# Mutating a minibinder against tRNA 2-thiouridine synthesizing protein C

The target was tRNA 2-thiouridine synthesizing protein C from Desulfarculaceae.

Target sequence: MEGIERVCILVNEPQDSWEGLRSTLGLLVENLWGACFFIDTTIELPAEKSEEEFQENLEMLDDLEGECYTNVKANADRFEFLEYLSLEEMVEKIKTYQIIVPF

Starting binder: MSKKEKIKKAKEFFRLFFRDQYEEVLDIAEKNQDISYLNEALDYIKNNSLSEAKKIFKLDEEEYKEFREFLESKIDLIKKIIKVIEKQ

Here is the predicted structure of the unmutated complex.
Amino acid sequence: MEGIERVCILVNEPQDSWEGLRSTLGLLVENLWGACFFIDTTIELPAEKSEEEFQENLEMLDDLEGECYTNVKANADRFEFLEYLSLEEMVEKIKTYQIIVPF
Amino acid sequence: MSKKEKIKKAKEFFRLFFRDQYEEVLDIAEKNQDISYLNEALDYIKNNSLSEAKKIFKLDEEEYKEFREFLESKIDLIKKIIKVIEKQ
């Protein structure tokens, strides 16, 4: 896995938020470098998932040294470990990844 | 296969196909210094993903429309990111 893939997952629809975050965590558990970007979207959770569960997954991602960003300030205000960046700042980070997954 | 599973499989197919094509598309665009080529290649990825997933997963009319909307959203996102890169 050395020098292998830095993978980022791009979420731009509210209904894809949970699965996008979970997929990012899956990468990190497999010892890949992963980041999740919430772009121009709010975050909606499936009916069976809570705000607390989403927050716990963001904390787990941070514990695994993954990164999570959004260009929607309300998302960053709503959750810890979800950093606000402008679209331009996010693109600067996205450019550093070898694999981009539009989720 | 349920509707939810078919759509999930179609999305997974797109993500793998996009991954395979994305690096090649960027290399070609860089060599030609031509952004219009990149947009054209992205439209190809969208249309090919749509037609192949419909065939492989036997999408009905409603499933096809839902998957098409998903693809449009993702390709538009990538085009938006590329526009930002061009201005940097």

Every structure described here, and every gain, loss or tie, was computed rather than measured.

## Variant 1

I78M/V84I/I85M ranked better than the starting binder. In helix 3, Met78 kept the contact with target Pro102 and added Ile100, while Met85 reached target Ile94 as well as Val91 and Lys95. Ile84, like valine, lay against target Leu87, Glu88 and Val91. Fuller coverage of this largely nonpolar surface probably helped, though no single mutation could be credited. This variant became the template, the running best from which later variants were made and against which they were judged.

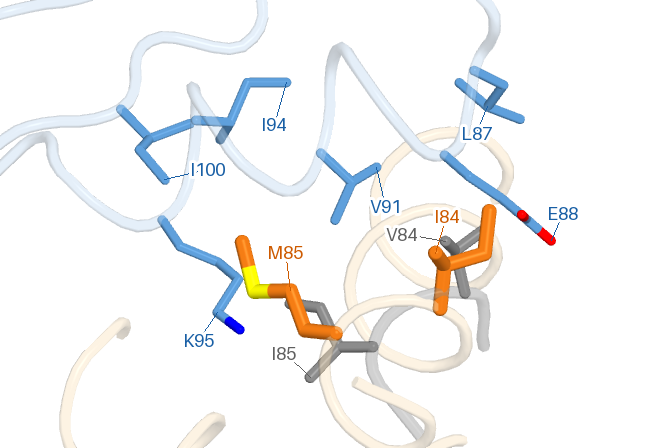
V84I and I85M near target Leu87, Val91 and Ile94, with old side chains gray, new ones orange and target residues blue. In every panel, a dashed line is a polar contact in that particular model; the text goes by what most predictions agree on, which may be fewer bonds.

## Variant 2

R15F/R19W/M78R ranked worse. In helix 1, Phe15 retained target Val101 and Phe103, and Trp19 spread from target Ile99 to Val7, Leu27 and Val101. Arg78 kept methionine's partners and added a hydrogen bond to the backbone of target Ile100. The cost of placing a charge in nonpolar surroundings may have outweighed these gains.

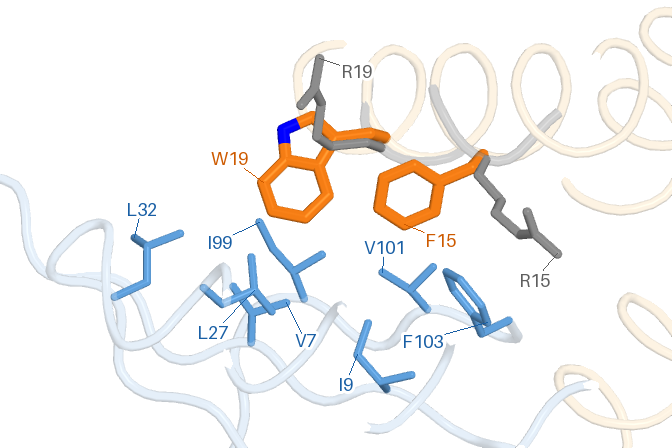
R19W and R15F near target Leu27, Ile99 and Val101, with the old binder superimposed on the new pose.

## Variant 3

With K74Y/Q88E, the binder ranked far worse. Its Lys74 had hydrogen-bonded to target Asn12 and the backbone of Phe103; tyrosine touched target Leu10, Asn12 and Pro102 but made neither bond. At the binder's end, Glu88 lost glutamine's hydrogen bonds and brought a negative charge near target Glu92. Lost bonds and repulsion could both have contributed.

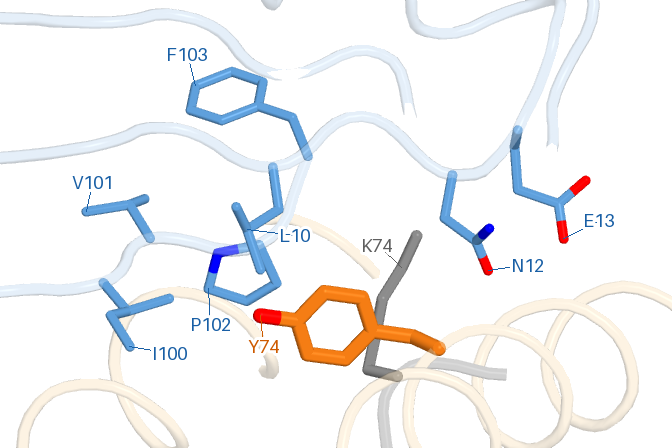
K74Y among target Leu10, Asn12, Pro102 and Phe103.

## Variant 4

The helix 3 pair S73A/L77Q ranked worse. Ala73 kept a backbone hydrogen bond to target Asn12 but lacked the hydroxyl that had bonded to Asn12 and Glu13. Gln77 gained a bond to the backbone of target Ile39 while losing Leu10, perhaps a poor trade for leucine's hydrophobic fit.

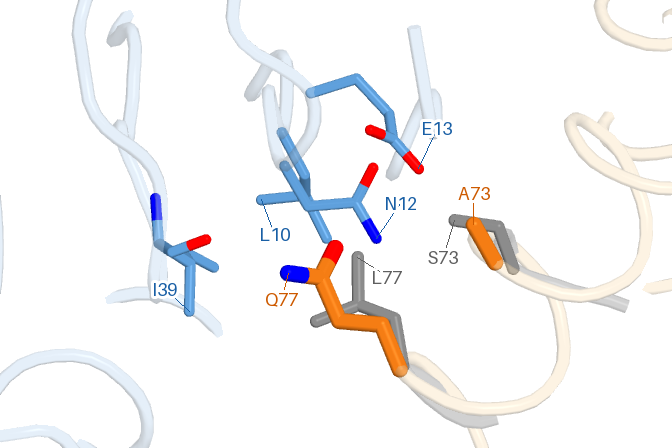
L77Q and S73A beside target Leu10, Asn12, Glu13 and Ile39.

## Variant 5

F14V/R15M ranked far worse than the template. In helix 1, Phe14 had rested against target Pro102, whereas the shorter valine found no lasting partner. Met15 kept arginine's contacts and added that proline, making the missing ring the likelier cause.

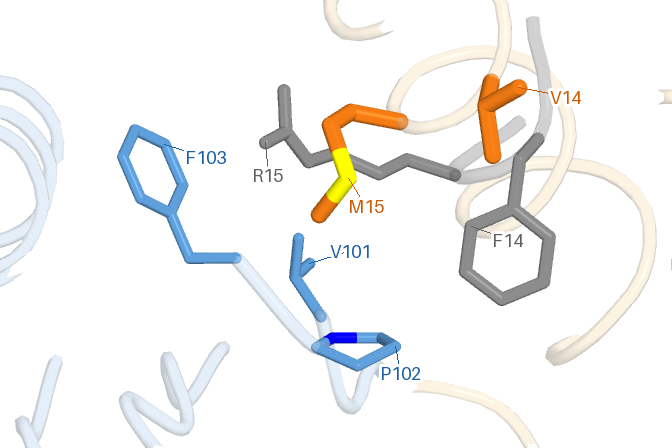
R15M and F14V facing target Val101, Pro102 and Phe103.

## Variant 6

R15H/I81K ranked far worse. The binder could not be placed reliably, so its new contacts were unknown. Its Arg15 had touched target Val101 and Phe103, and Ile81 in helix 3 had met target Val91 and Ile94, a nonpolar patch unlikely to welcome lysine.

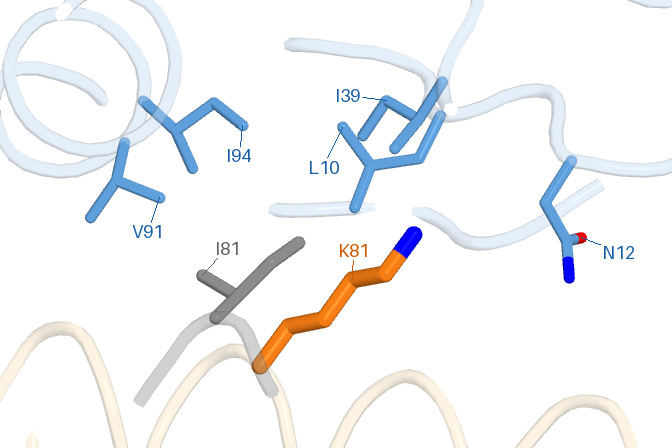
I81K with target Ile39, Val91 and Ile94.

## Variant 7

Combining R15P/K80S gave a far worse ranking. Pro15 still met target Val101 but lost Phe103, and proline, lacking a backbone amide hydrogen, may have strained helix 1. In helix 3, Ser80 gave up lysine's salt bridge to target Asp40 and its contact with Leu87.

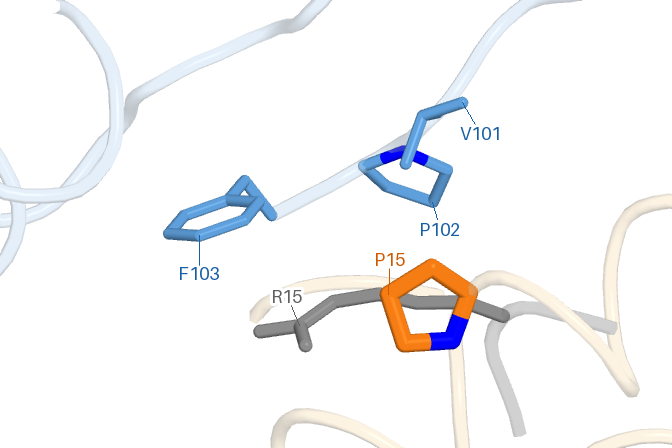
R15P beside target Val101, Pro102 and Phe103.

## Variant 8

R19W/L77N/Q88Y ranked far worse. Trp19 again covered more of the target than arginine had. However, Asn77 lost target Leu10 and Ile39, keeping only Asn12, and Tyr88 abandoned glutamine's bonds to target Glu88 and Lys95. These losses plausibly exceeded anything tryptophan offered.

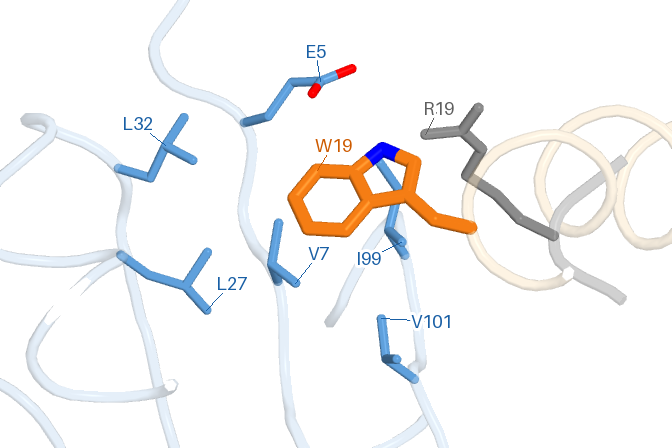
R19W among target Val7, Leu27, Ile99 and Val101.

## Variant 9

The variant carrying F14D/Y22L/K74M ranked far worse. In helix 1, Asp14 lost target Pro102 and Leu22 lost target Ile100. Met74 still touched the proline but could not reproduce lysine's hydrogen bonds. Aromatic contacts and polar anchoring vanished together, so their costs could not be separated.

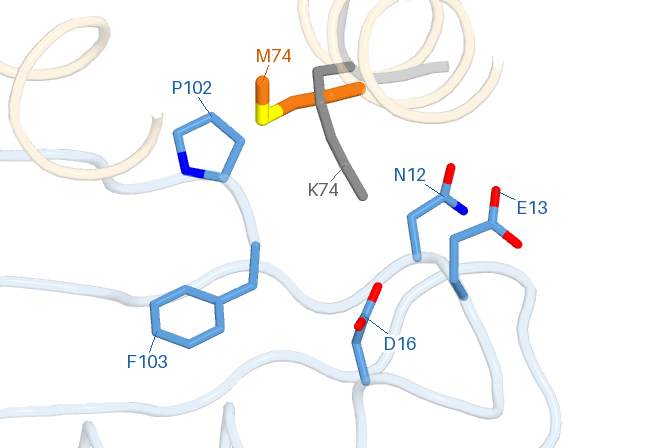
K74M near target Asn12, Asp16, Pro102 and Phe103.

## Variant 10

F18L/S73L ranked worse. Leu18 in helix 1 still met target Pro102, although without phenylalanine's flat face. Leu73 leaned against target Asn12 and Glu13, where serine had formed hydrogen bonds. Those polar groups probably suited leucine poorly, even though binder Lys74 gained a salt bridge to the glutamate.

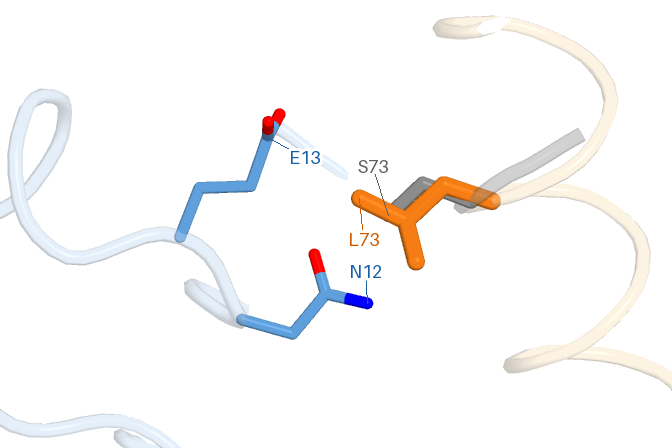
S73L next to target Asn12 and Glu13.

## Variant 11

A worse ranking followed F14L/K80P/I84V. Leu14 lost touch with target Pro102, while Pro80 removed the salt bridge to target Asp40 and may have distorted helix 3. Val84 kept all of isoleucine's partners, making it the least likely cause.

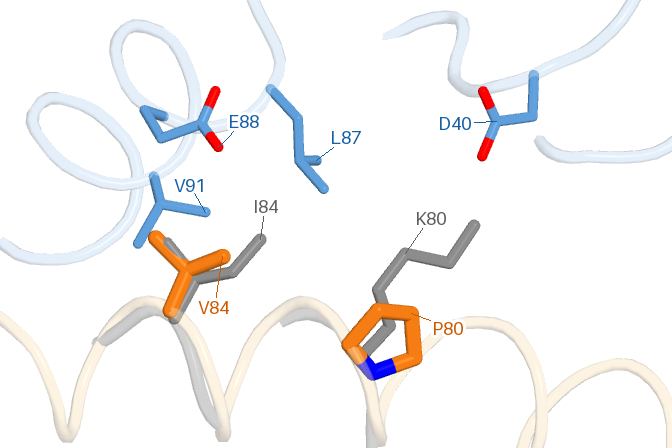
I84V and K80P opposite target Asp40, Leu87, Glu88 and Val91.

## Variant 12

F14M/F18Y/K80F ranked far worse. Met14 only grazed target Pro102, though Tyr18 stayed against it. Phe80 preserved the contact with target Leu87 but had no charge to pair with Asp40. Nonpolar bulk apparently replaced only part of what lysine supplied.

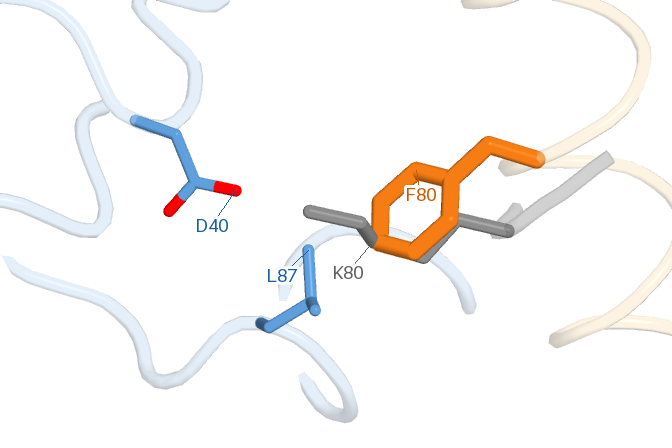
K80F with target Asp40 and Leu87.

## Variant 13

With F18H/I84A, the design ranked worse. The more polar His18 left target Pro102, and the small Ala84 reached target Leu87 but no longer Glu88 or Val91. Binder Phe14 also lost the proline, and binder Ile81 lost the valine. New contacts farther along helix 1 seemingly failed to compensate.

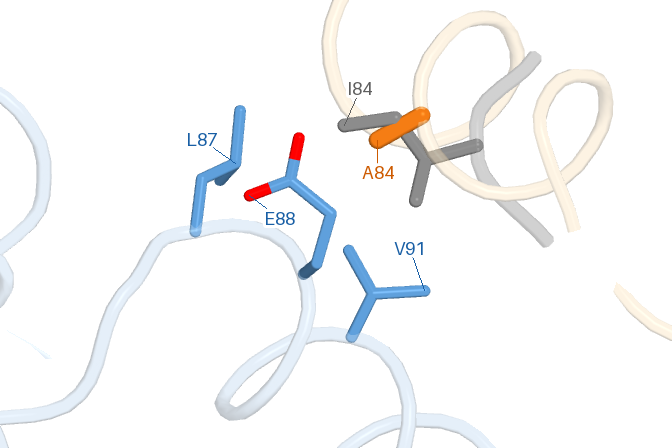
I84A facing target Leu87, Glu88 and Val91.

## Variant 14

R15M/L77G/I84D ranked far worse. The binder adopted a different pose, in which none of the mutated residues kept a stable contact. Removing the Leu77 side chain and putting a charge opposite target Leu87 and Val91 probably undermined the hydrophobic face of helix 3.

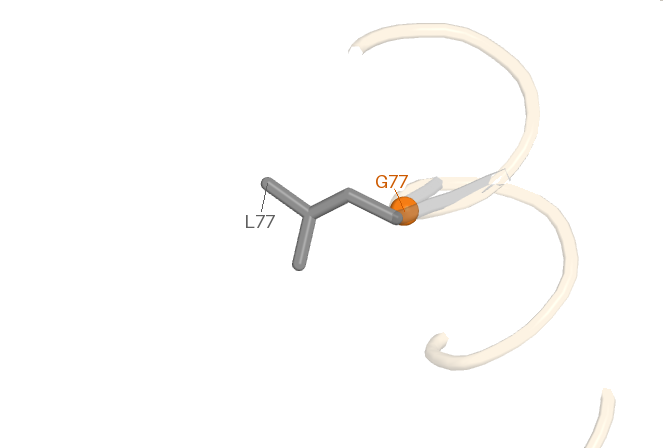
L77G with the old binder superimposed on the new pose and no target residue near enough to draw.

## Variant 15

R15Y/F70Y/I84Q ranked worse than the template. Tyr15 lost target Phe103, which Tyr70 in helix 3 still touched. Gln84 kept isoleucine's partners, but its amide may have suited target Leu87 and Val91 less well. Nearby, binder Ile81 lost target Val91, and binder Gln88 bonded to target Glu92 in place of Lys95.

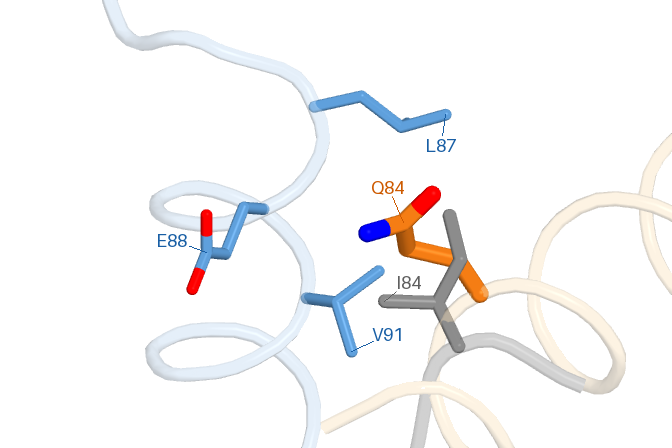
I84Q against target Leu87, Glu88 and Val91.

## Variant 16

The pair F14L/F18M ranked far worse. Both phenylalanines had met target Pro102; afterwards Met18 did, but Leu14 did not. Aromatic faces stack favorably against proline, so removing both rings probably cost more than aliphatic chains could restore. Binder Met85 also lost target Val91.

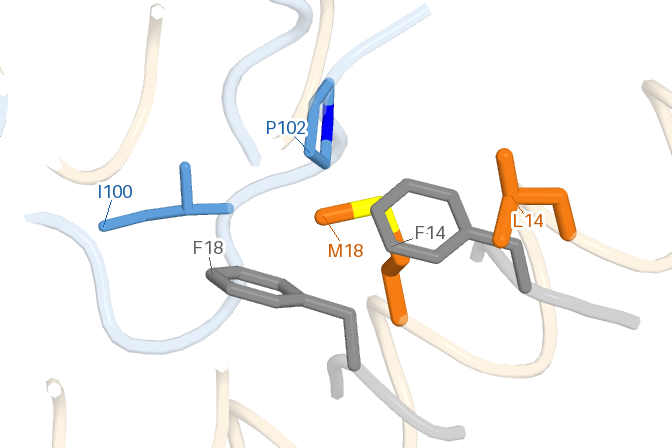
F18M and F14L near target Ile100 and Pro102.

## Variant 17

I84L/M85R/Q88E ranked worse. Leu84 lost target Glu88, and Arg85 lost target Val91 and Ile94, touching only Lys95. The binder's Glu88 formed a salt bridge with that lysine but again sat near target Glu92. Reduced packing and repulsion may have outweighed the new charge pair.

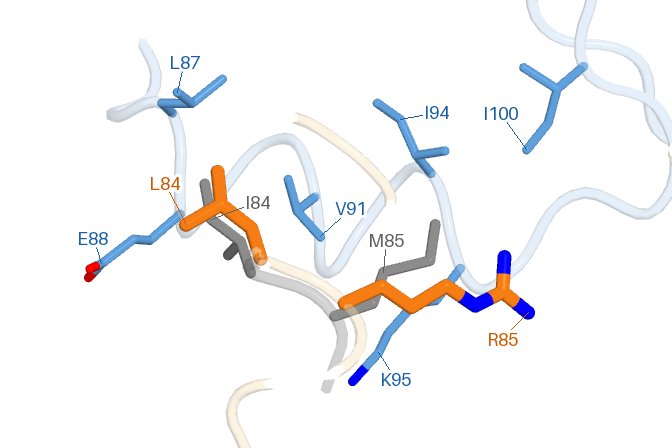
I84L and M85R beside target Leu87, Val91, Ile94 and Lys95.

## Variant 18

R19A/E24I ranked better and became the new template. In helix 1, Arg19 had lain against target Ile99, whereas alanine merely brushed Ile99, Ile100 and Val101. Binder Phe18 gained target Ile100, perhaps because a smaller neighbor let it settle closer, although binder Glu23 now approached the like charge of target Glu5. Neither Glu24 nor Ile24 steadily touched the target, so contacts could not explain any contribution from that mutation.

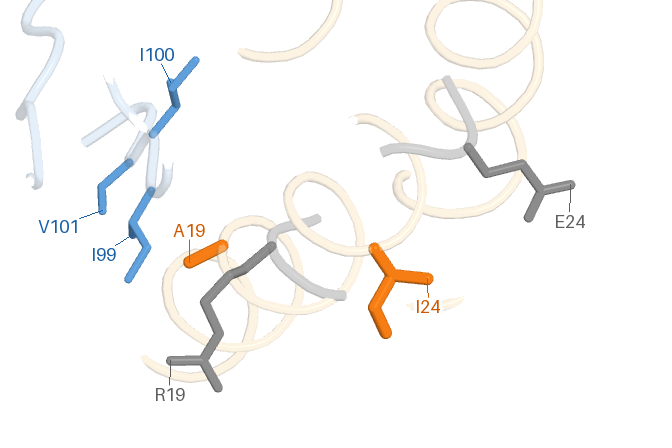
R19A and E24I with target Ile99, Ile100 and Val101.

## Variant 19

E23Y/E69D/S73N ranked about the same as the new template and was not kept. Tyr23 removed the charge near target Glu5 and touched Gln98. Asp69 in helix 3, like glutamate before it, had no lasting target partner. Asn73 preserved the side-chain bonds to target Asn12 and Glu13 but lost the backbone bond. These effects may have been small or may have cancelled.

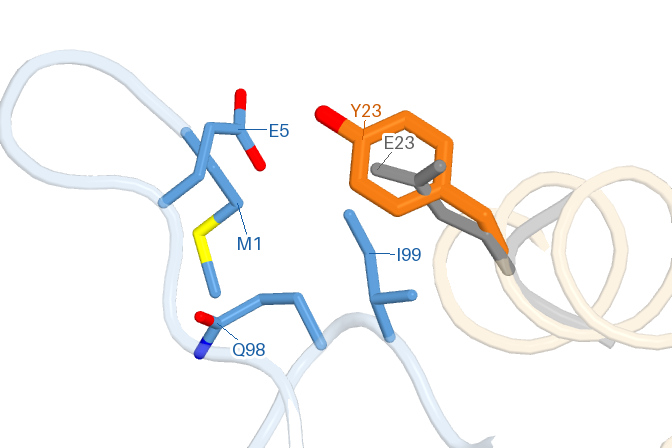
E23Y near target Glu5, Gln98 and Ile99.

## The final design and what the target wants

Variant 18 was the best overall. Carrying R19A/E24I/I78M/V84I/I85M, it ranked far better than the start, and its interface was predicted with confidence.

Final binder: MSKKEKIKKAKEFFRLFFADQYEIVLDIAEKNQDISYLNEALDYIKNNSLSEAKKIFKLDEEEYKEFREFLESKIDLMKKIIKIMEKQ

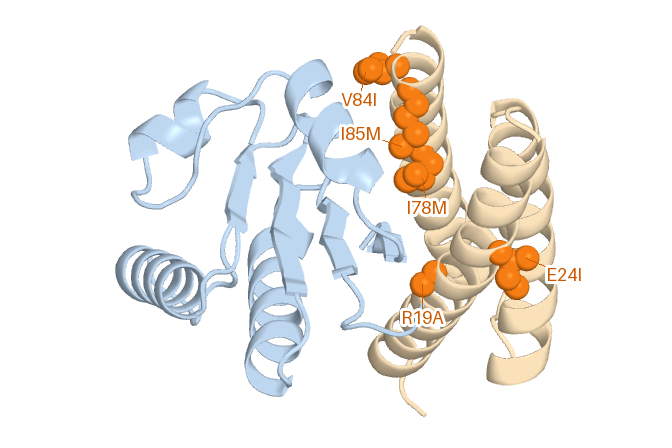
The final complex, with the target pale blue, the binder pale orange and side chains that differ from the start as orange spheres.

The predictions favored a binder that surrounded the target's Ile100 to Phe103 segment, with aromatic Phe14 and Phe18 against the proline and support from binder Arg15, Tyr22, Phe70 and Met78. Along helix 3 they favored sizeable hydrophobic side chains: Leu77 against target Leu10 and Ile39, and binder Ile81, Ile84 and Met85 against the target helix bearing Val91. The preferred polar anchors were Lys74 for target Asn12, Asp16 and Phe103, a small hydrogen-bonding residue at 73 for target Asn12 and Glu13, binder Lys80 for target Asp40, and a neutral Gln88 at the binder's end. Alanine at 19 was favored together with isoleucine at 24.

Because mutations always came in groups, each preference remained an inference. Overall, the predictions argued against removing the rings beside target Pro102, sacrificing the anchoring lysines, putting proline or glycine in the contact helices, placing an acid near target Glu92, or making the hydrophobic face of helix 3 smaller, polar or charged.